Student: The target is a protein kinase from Terriglobus saanensis, with this sequence: MLLSGDSIAVLPFLDLTDKMSEEPFADGMTEELIDKLSGVPGLKVPGATSSFYFKGKRIAIADIAKTLGVSYVPDGSVRKSGLMLRVVARLIRADNGYVVWSETYDRPFQDKIWVQDDIASEVTKALRRGVVGSRSEQGK

The starting minibinder is: SELERELRKKIRQYGEYFEAFIEAIKKSKSKKEKRKLIRRLRRRLSTFYFYVKEKLKEIEEEQ

Structure prediction before any mutation:
């Protein structure tokens, strides 16, 4: 898998619903993604305690990445419209702050516990493709 | 205090979320799915316990 190991610190997903009523869902997205990514051989992923330390703090992404010793910082947000959840996930490169990947996932709110697992799995698959591509260029 | 109001709101929100987890466990279709859901719920409870513990410390230190 990753022999030199890319390093990824998942930042807490933001609850952007109108009433800010889905913070547990957003927190759960963060935790599920950490769980999935930690299962990827060769990938270095700080645990949930480290990631949640930065929740609600006004610290630049570059400083967070430096503190956690990581090269990539996925983050995301959760919105709700009627019976649908919209989860946006992004991958940010720590050294330049650019979003190098972004995806949107729309799912029914009714099944939100399964939705968290489903989206975290999809994001993990997508990040593996993006991380592998970036590593190819970085490995030169 | 504002910290106490925030904690009360979070407890209410997470309570609803944990109940949704229990319903998901009840609706699970296999032992394997049920075990995964229970493992996930345990992790959510651990994270929430840490949050409450830290918030209570902040309240204790409030003037």

Tutor: All structures and changes in binding here are computed predictions, not measurements.

Student: The binder's A24, in helix 1, rests against target I113 and W114. Is the A24V variant expected to keep, gain or lose binding?

Tutor: It is likely to lose binding. Valine touches the same residues, but the binder's A20 loses contact with I113. The branched side chain may crowd a close fit.

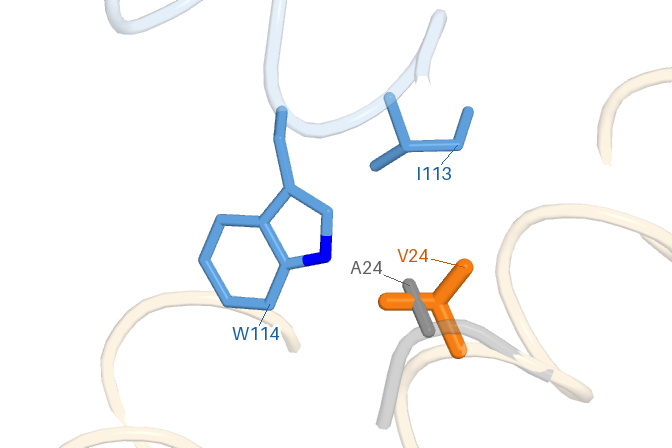
A24V with target I113 and W114; in all close-ups the old side chain is gray, the new one orange and the target's residues blue. These views use one predicted model apiece and draw its polar contacts as dashes; a bond that most other predictions lack is treated as absent in the text.

Student: F21, in helix 1, also lies against target I113. Is F21W worth synthesizing for tighter binding?

Tutor: No, it is predicted to bind worse. Tryptophan still meets I113, while the binder's A24 loses target W114. The larger ring may disturb the neighboring fit.

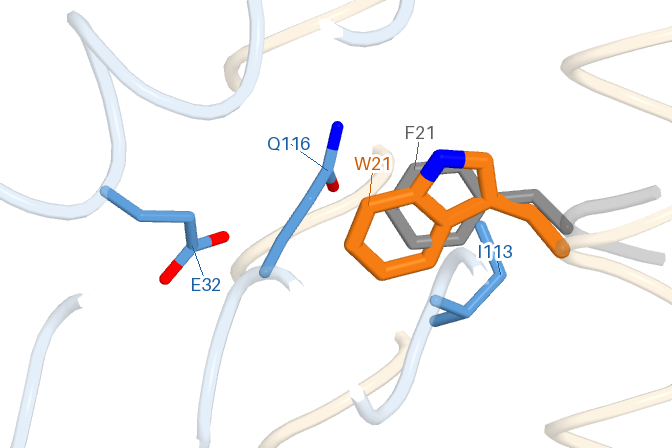
F21W with target E32, I113 and Q116.

Student: A24 touches target I113 and W114, and E33, in helix 2, hydrogen-bonds to that tryptophan. Does A24I with E33T gain affinity?

Tutor: No, predicted affinity falls. Isoleucine keeps alanine's partners, and threonine rests against W114 without the hydrogen bond. The binder's A20 again loses I113, which suggests crowding, but either replacement could be responsible.

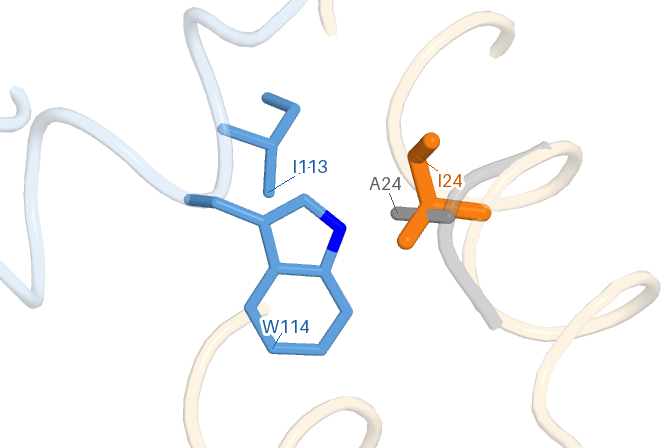
A24I with target I113 and W114.

Student: R43, in helix 2, lies against target D35 and forms a salt bridge with it. How does R43Y alter the interaction?

Tutor: The modelled interaction is diminished. Tyrosine leaves D35 and leans on target E31. In this parent, that contact apparently does not repay the lost charge pairing.

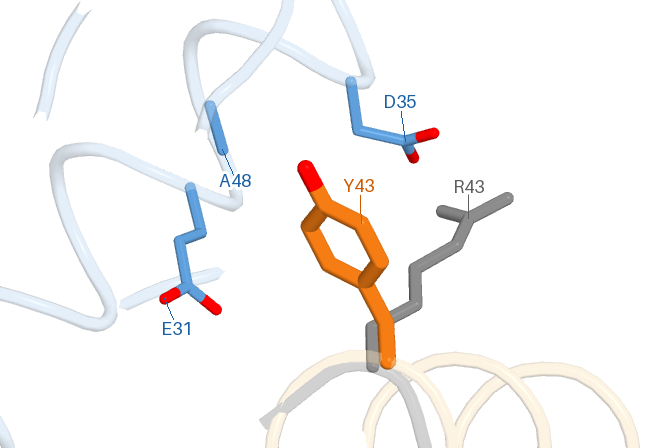
R43Y with target E31, D35 and A48.

Student: F50, in helix 2, has no lasting contact with the target. Would F50M outcompete the parent?

Tutor: Plausibly not; they look evenly matched in the predictions. Methionine finds no regular partner either, so there is probably little to gain or lose. F50 stays.

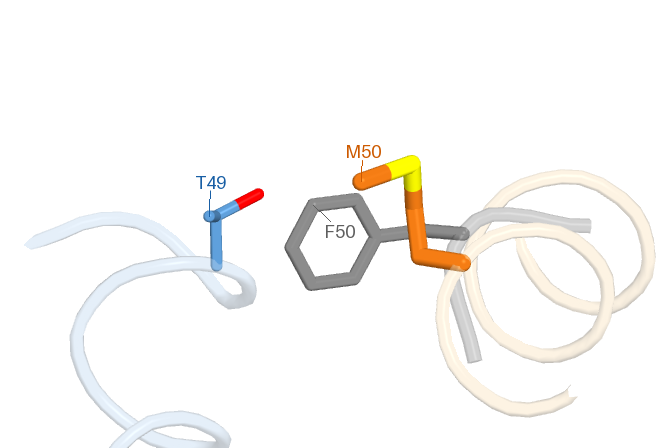
F50M with target T49.

Student: Y14, in helix 1, sits on target P24 and hydrogen-bonds to D27, while A24 touches target I113 and W114. Should Y14F with A24D keep, gain or lose binding?

Tutor: It is likely to lose binding. Phenylalanine touches target E23 and P24 but lacks the hydroxyl that bonded to D27. Aspartate retains only I113, putting a charge against a nonpolar side chain. Either could be costly, and this variant cannot separate them.

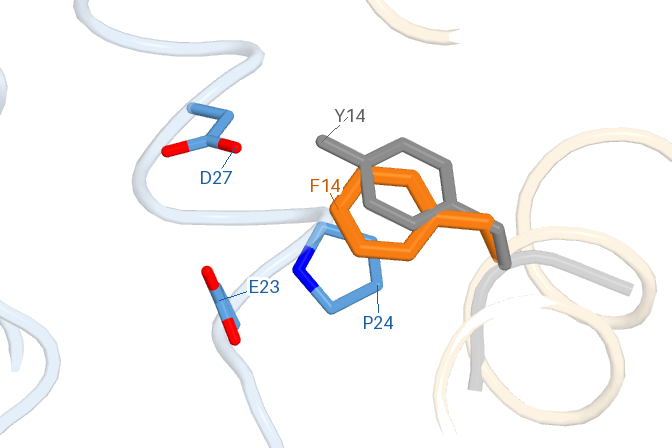
Y14F with target E23, P24 and D27.

Student: K9, in helix 1, only grazes target K19. Is K9R worth making?

Tutor: Probably not; predicted binding is about the same. Arginine forms a salt bridge with target E23, which the binder's K10 already pairs with, so it may add little. The parent keeps K9.

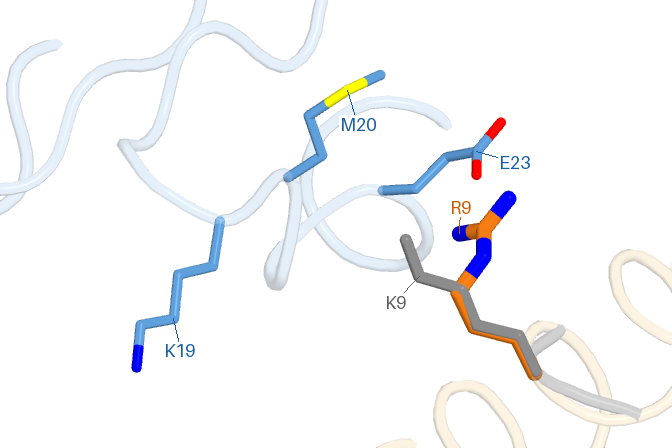
K9R with target K19, M20 and E23.

Student: R40, in helix 2, lies along target E32 in a salt bridge and hydrogen-bonds to Q116 and the backbone of I113. Is R40K a gain-of-affinity replacement?

Tutor: No, it reduces predicted affinity. Lysine keeps E32 and adds a salt bridge with target D117, but the hydrogen bonds disappear, and the binder's A24 loses W114. Charge alone seems insufficient: arginine's broad guanidinium group can bond in several directions at once.

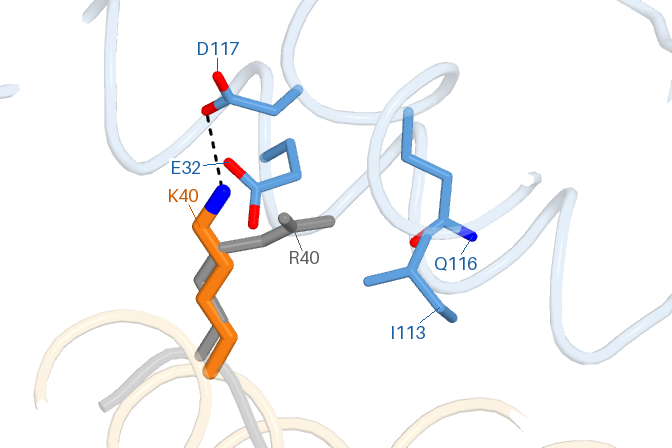
R40K with target E32, I113, Q116 and D117.

Student: K10, in helix 1, rests against target E23 in a salt bridge. What does K10M do to the interaction?

Tutor: It leaves the predicted strength about the same, and K10 stays. Methionine has no consistent contact, while the binder's Y51 gains target D27 and F52. The salt bridge may be worth little, or those contacts may compensate.

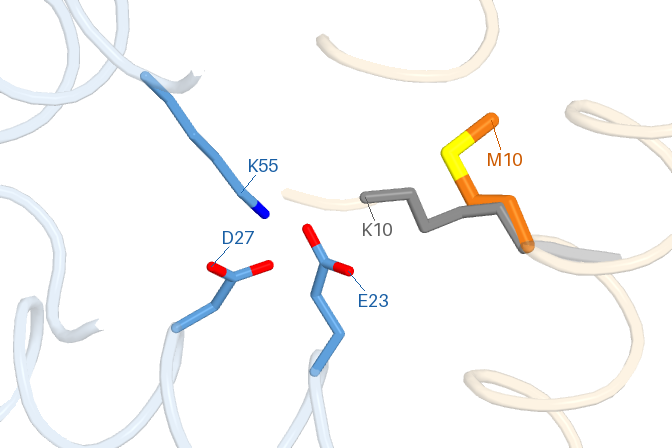
K10M with target E23, D27 and K55.

Student: Consider A24I, E33D and R40F together. A24 touches target I113 and W114, E33 bonds to W114, and R40 links E32, Q116 and the I113 backbone. Would this variant outcompete the parent?

Tutor: No, it is predicted to lose by a wide margin. Its placement on the target is too uncertain to describe contacts. Phenylalanine cannot supply arginine's charge or hydrogen bonds, a plausible cause, although the other replacements may contribute.

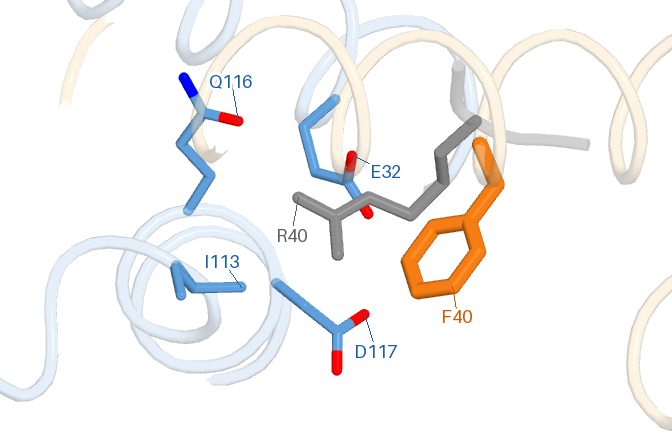
R40F with target E32, I113, Q116 and D117.

Student: Y51, in helix 2, makes no persistent target contact in the parent. Is Y51K expected to keep, gain or lose binding?

Tutor: It is likely to gain binding, and it becomes the parent. Lysine lies against target D27 and F52 and forms salt bridges with D27 and E31. Nearby, the binder's Q13 gains target S21, while K10 keeps only its salt bridge to E23. A long, positive side chain probably suits this acidic patch.

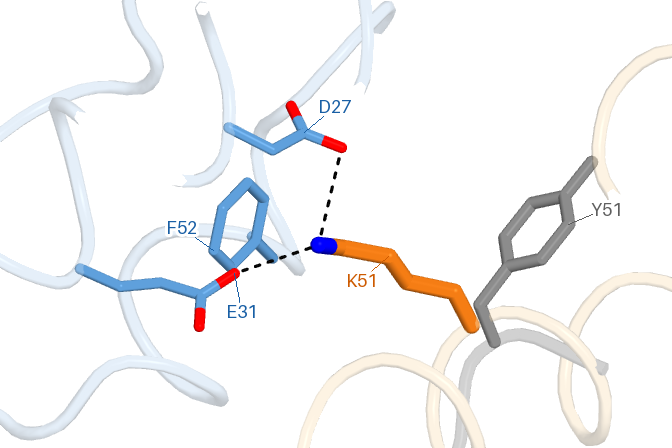
Y51K with target D27, E31 and F52.

Student: F21 touches target I113. In helix 2, the binder's K36 pairs with target D117 but sits near the target's own K36, and R39 has no stable contact. Is F21L with K36Y and R39K worth synthesizing?

Tutor: No, it is predicted to bind worse, so none is carried forward. Leucine keeps I113, tyrosine hydrogen-bonds to target E32 and D117 and rests on W114, and K39 pairs with target D35. Around W114, the binder's L37 gains contact, A24 and K27 lose it, and E33 trades its hydrogen bond for packing. These mixed changes do not reveal which replacement hurts.

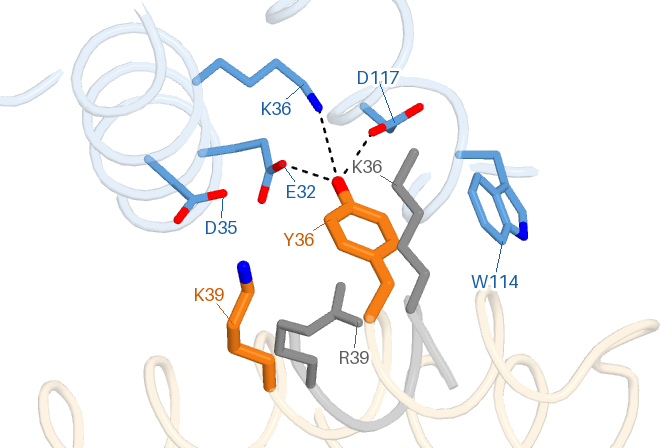
K36Y and R39K with target E32, D35, K36, W114 and D117.

Student: The parent still has K36 beside target D117 and K36. Its R44, in helix 2, lies against target E31 and E32, forming salt bridges with them and D35. Does K36Y with R44S gain affinity?

Tutor: Yes, predicted affinity improves, and both join the parent. Tyrosine hydrogen-bonds to target E32, K36 and D117 and fits against E32, W114 and D117. Serine only brushes E31. The binder's R39 picks up D35, and E33 and L37 settle against W114, while A24 and K27 lose their contacts there, and A24 also leaves I113.

Removing the repulsion between lysines and adding a ring may outweigh the lost salt bridges. But K36Y also appears in the preceding, poorer variant, so it cannot take the credit alone.

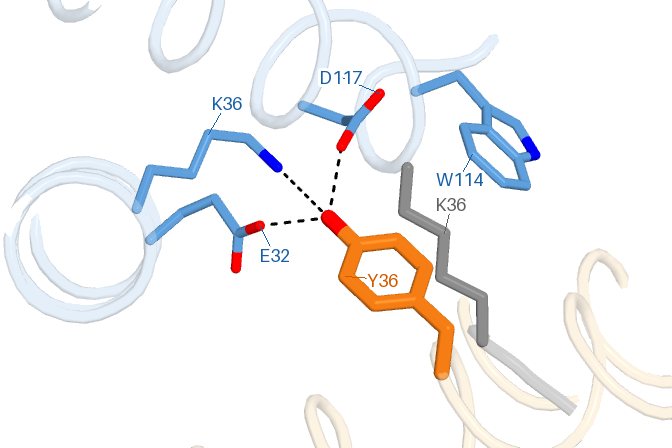
K36Y with target E32, K36, W114 and D117.

Student: R40 holds target E32, I113 and Q116, and R43 pairs with target D35. How does R40W with R43K alter the interaction?

Tutor: The predicted interaction is diminished. Lysine preserves the D35 salt bridge. Tryptophan hydrogen-bonds to E32 and touches I113, Q116 and D117, but lacks arginine's salt bridge and its bonds to I113 and Q116. The binder's Y17 gains target K112, while Y36 stops packing against E32. Bulk seems a poor substitute for R40's polar network, though R43K may share the blame.

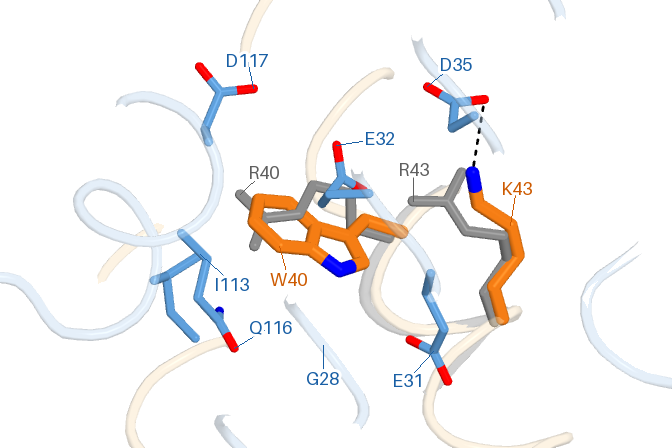
R40W and R43K with target G28, E31, E32, D35, I113, Q116 and D117.

Student: K10 pairs with target E23, and R43 with D35. Q13, in helix 1, touches target S21 and P24 and hydrogen-bonds to the M20 backbone. Would K10R with Q13M and R43H outcompete the parent?

Tutor: Yes, the predictions suggest it would, and it becomes the parent. Arginine keeps the E23 salt bridge, methionine keeps S21 and P24 without the hydrogen bond, and histidine moves to target E31. The binder's F50 gains target T49 and Y53, while Y17, A20 and R40 stop packing against I113.

Methionine may suit the nonpolar proline ring. Leaving D35 may also cost less than it does with R43Y, since R39 now pairs with it. No replacement here is isolated, however.

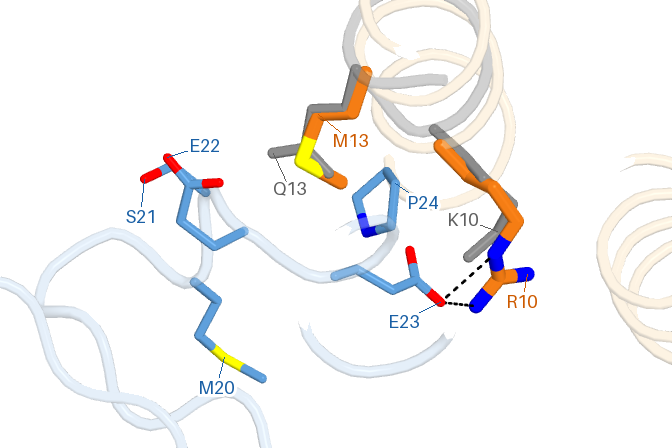
Q13M and K10R with target M20, S21, E22, E23 and P24.

Student: R40 still pairs with target E32 and bonds to Q116 and the I113 backbone. Should R40N keep, gain or lose binding?

Tutor: It is likely to lose a great deal. Asparagine retains only a hydrogen bond to E32. It is uncharged and probably too short to span the same partners.

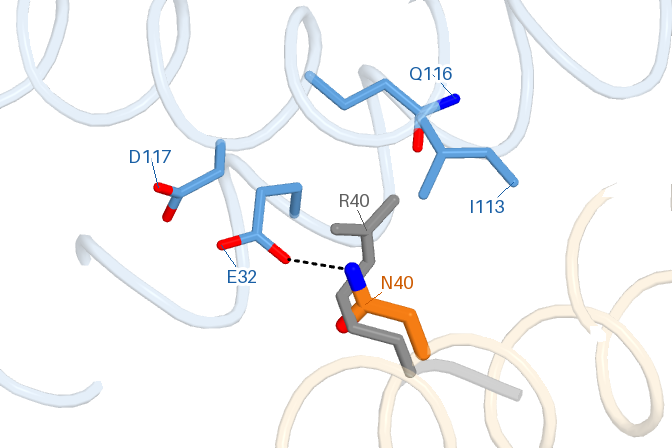
R40N with target E32, I113, Q116 and D117.

Student: Is R40S, replacing that same link to target E32, I113 and Q116, worth making?

Tutor: No, it is predicted to bind far worse. Serine also hydrogen-bonds only to E32, and the binder's Y17 regaining target I113 does not compensate. The position appears to need arginine's combination of reach, charge and hydrogen bonding.

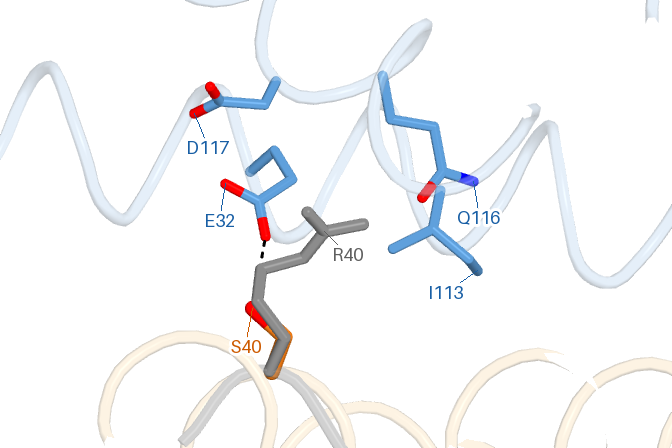
R40S with target E32, I113, Q116 and D117.

Student: Which design comes out best overall?

Tutor: The one carrying K10R, Q13M, K36Y, R43H, R44S and Y51K. Its predicted binding is far better than the starting design's, and its interface is modelled with confidence. Its sequence is: SELERELRKRIRMYGEYFEAFIEAIKKSKSKKEKRYLIRRLRHSLSTFYFKVKEKLKEIEEEQ

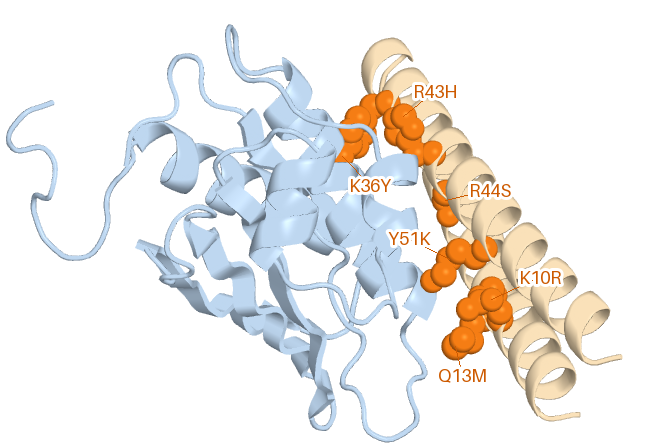
The whole final complex, with the target pale blue, the binder pale orange and side chains that differ from the start as orange spheres.

Student: What does this target want from a binder?

Tutor: The predictions most clearly favor arginine at binder position 40, joining target E32, Q116 and the I113 backbone. They also favor lysine at 51, the only replacement that helps on its own. In the final model it pairs with target E23 and D27, despite the nearby target K55.

On helix 1, the favored design sets M13, Y14 and Y17 against target P24, with the tyrosines bonding to D27 and Q116, and F21 against I113. On helix 2, Y36 bonds to target E32 and D117 and joins E33 and L37 around W114. R39 pairs with target D35, T47 bonds to E31, and F50 covers T49, F52 and Y53. M13 and Y36, like R10, H43 and S44, have support only in combination.

The predictions argue against replacing R40, enlarging or charging A24, and putting tryptophan at 21. They also caution against simply adding salt bridges: the extra one from position 9 brings no clear gain, and the best design does without those of R43 and R44.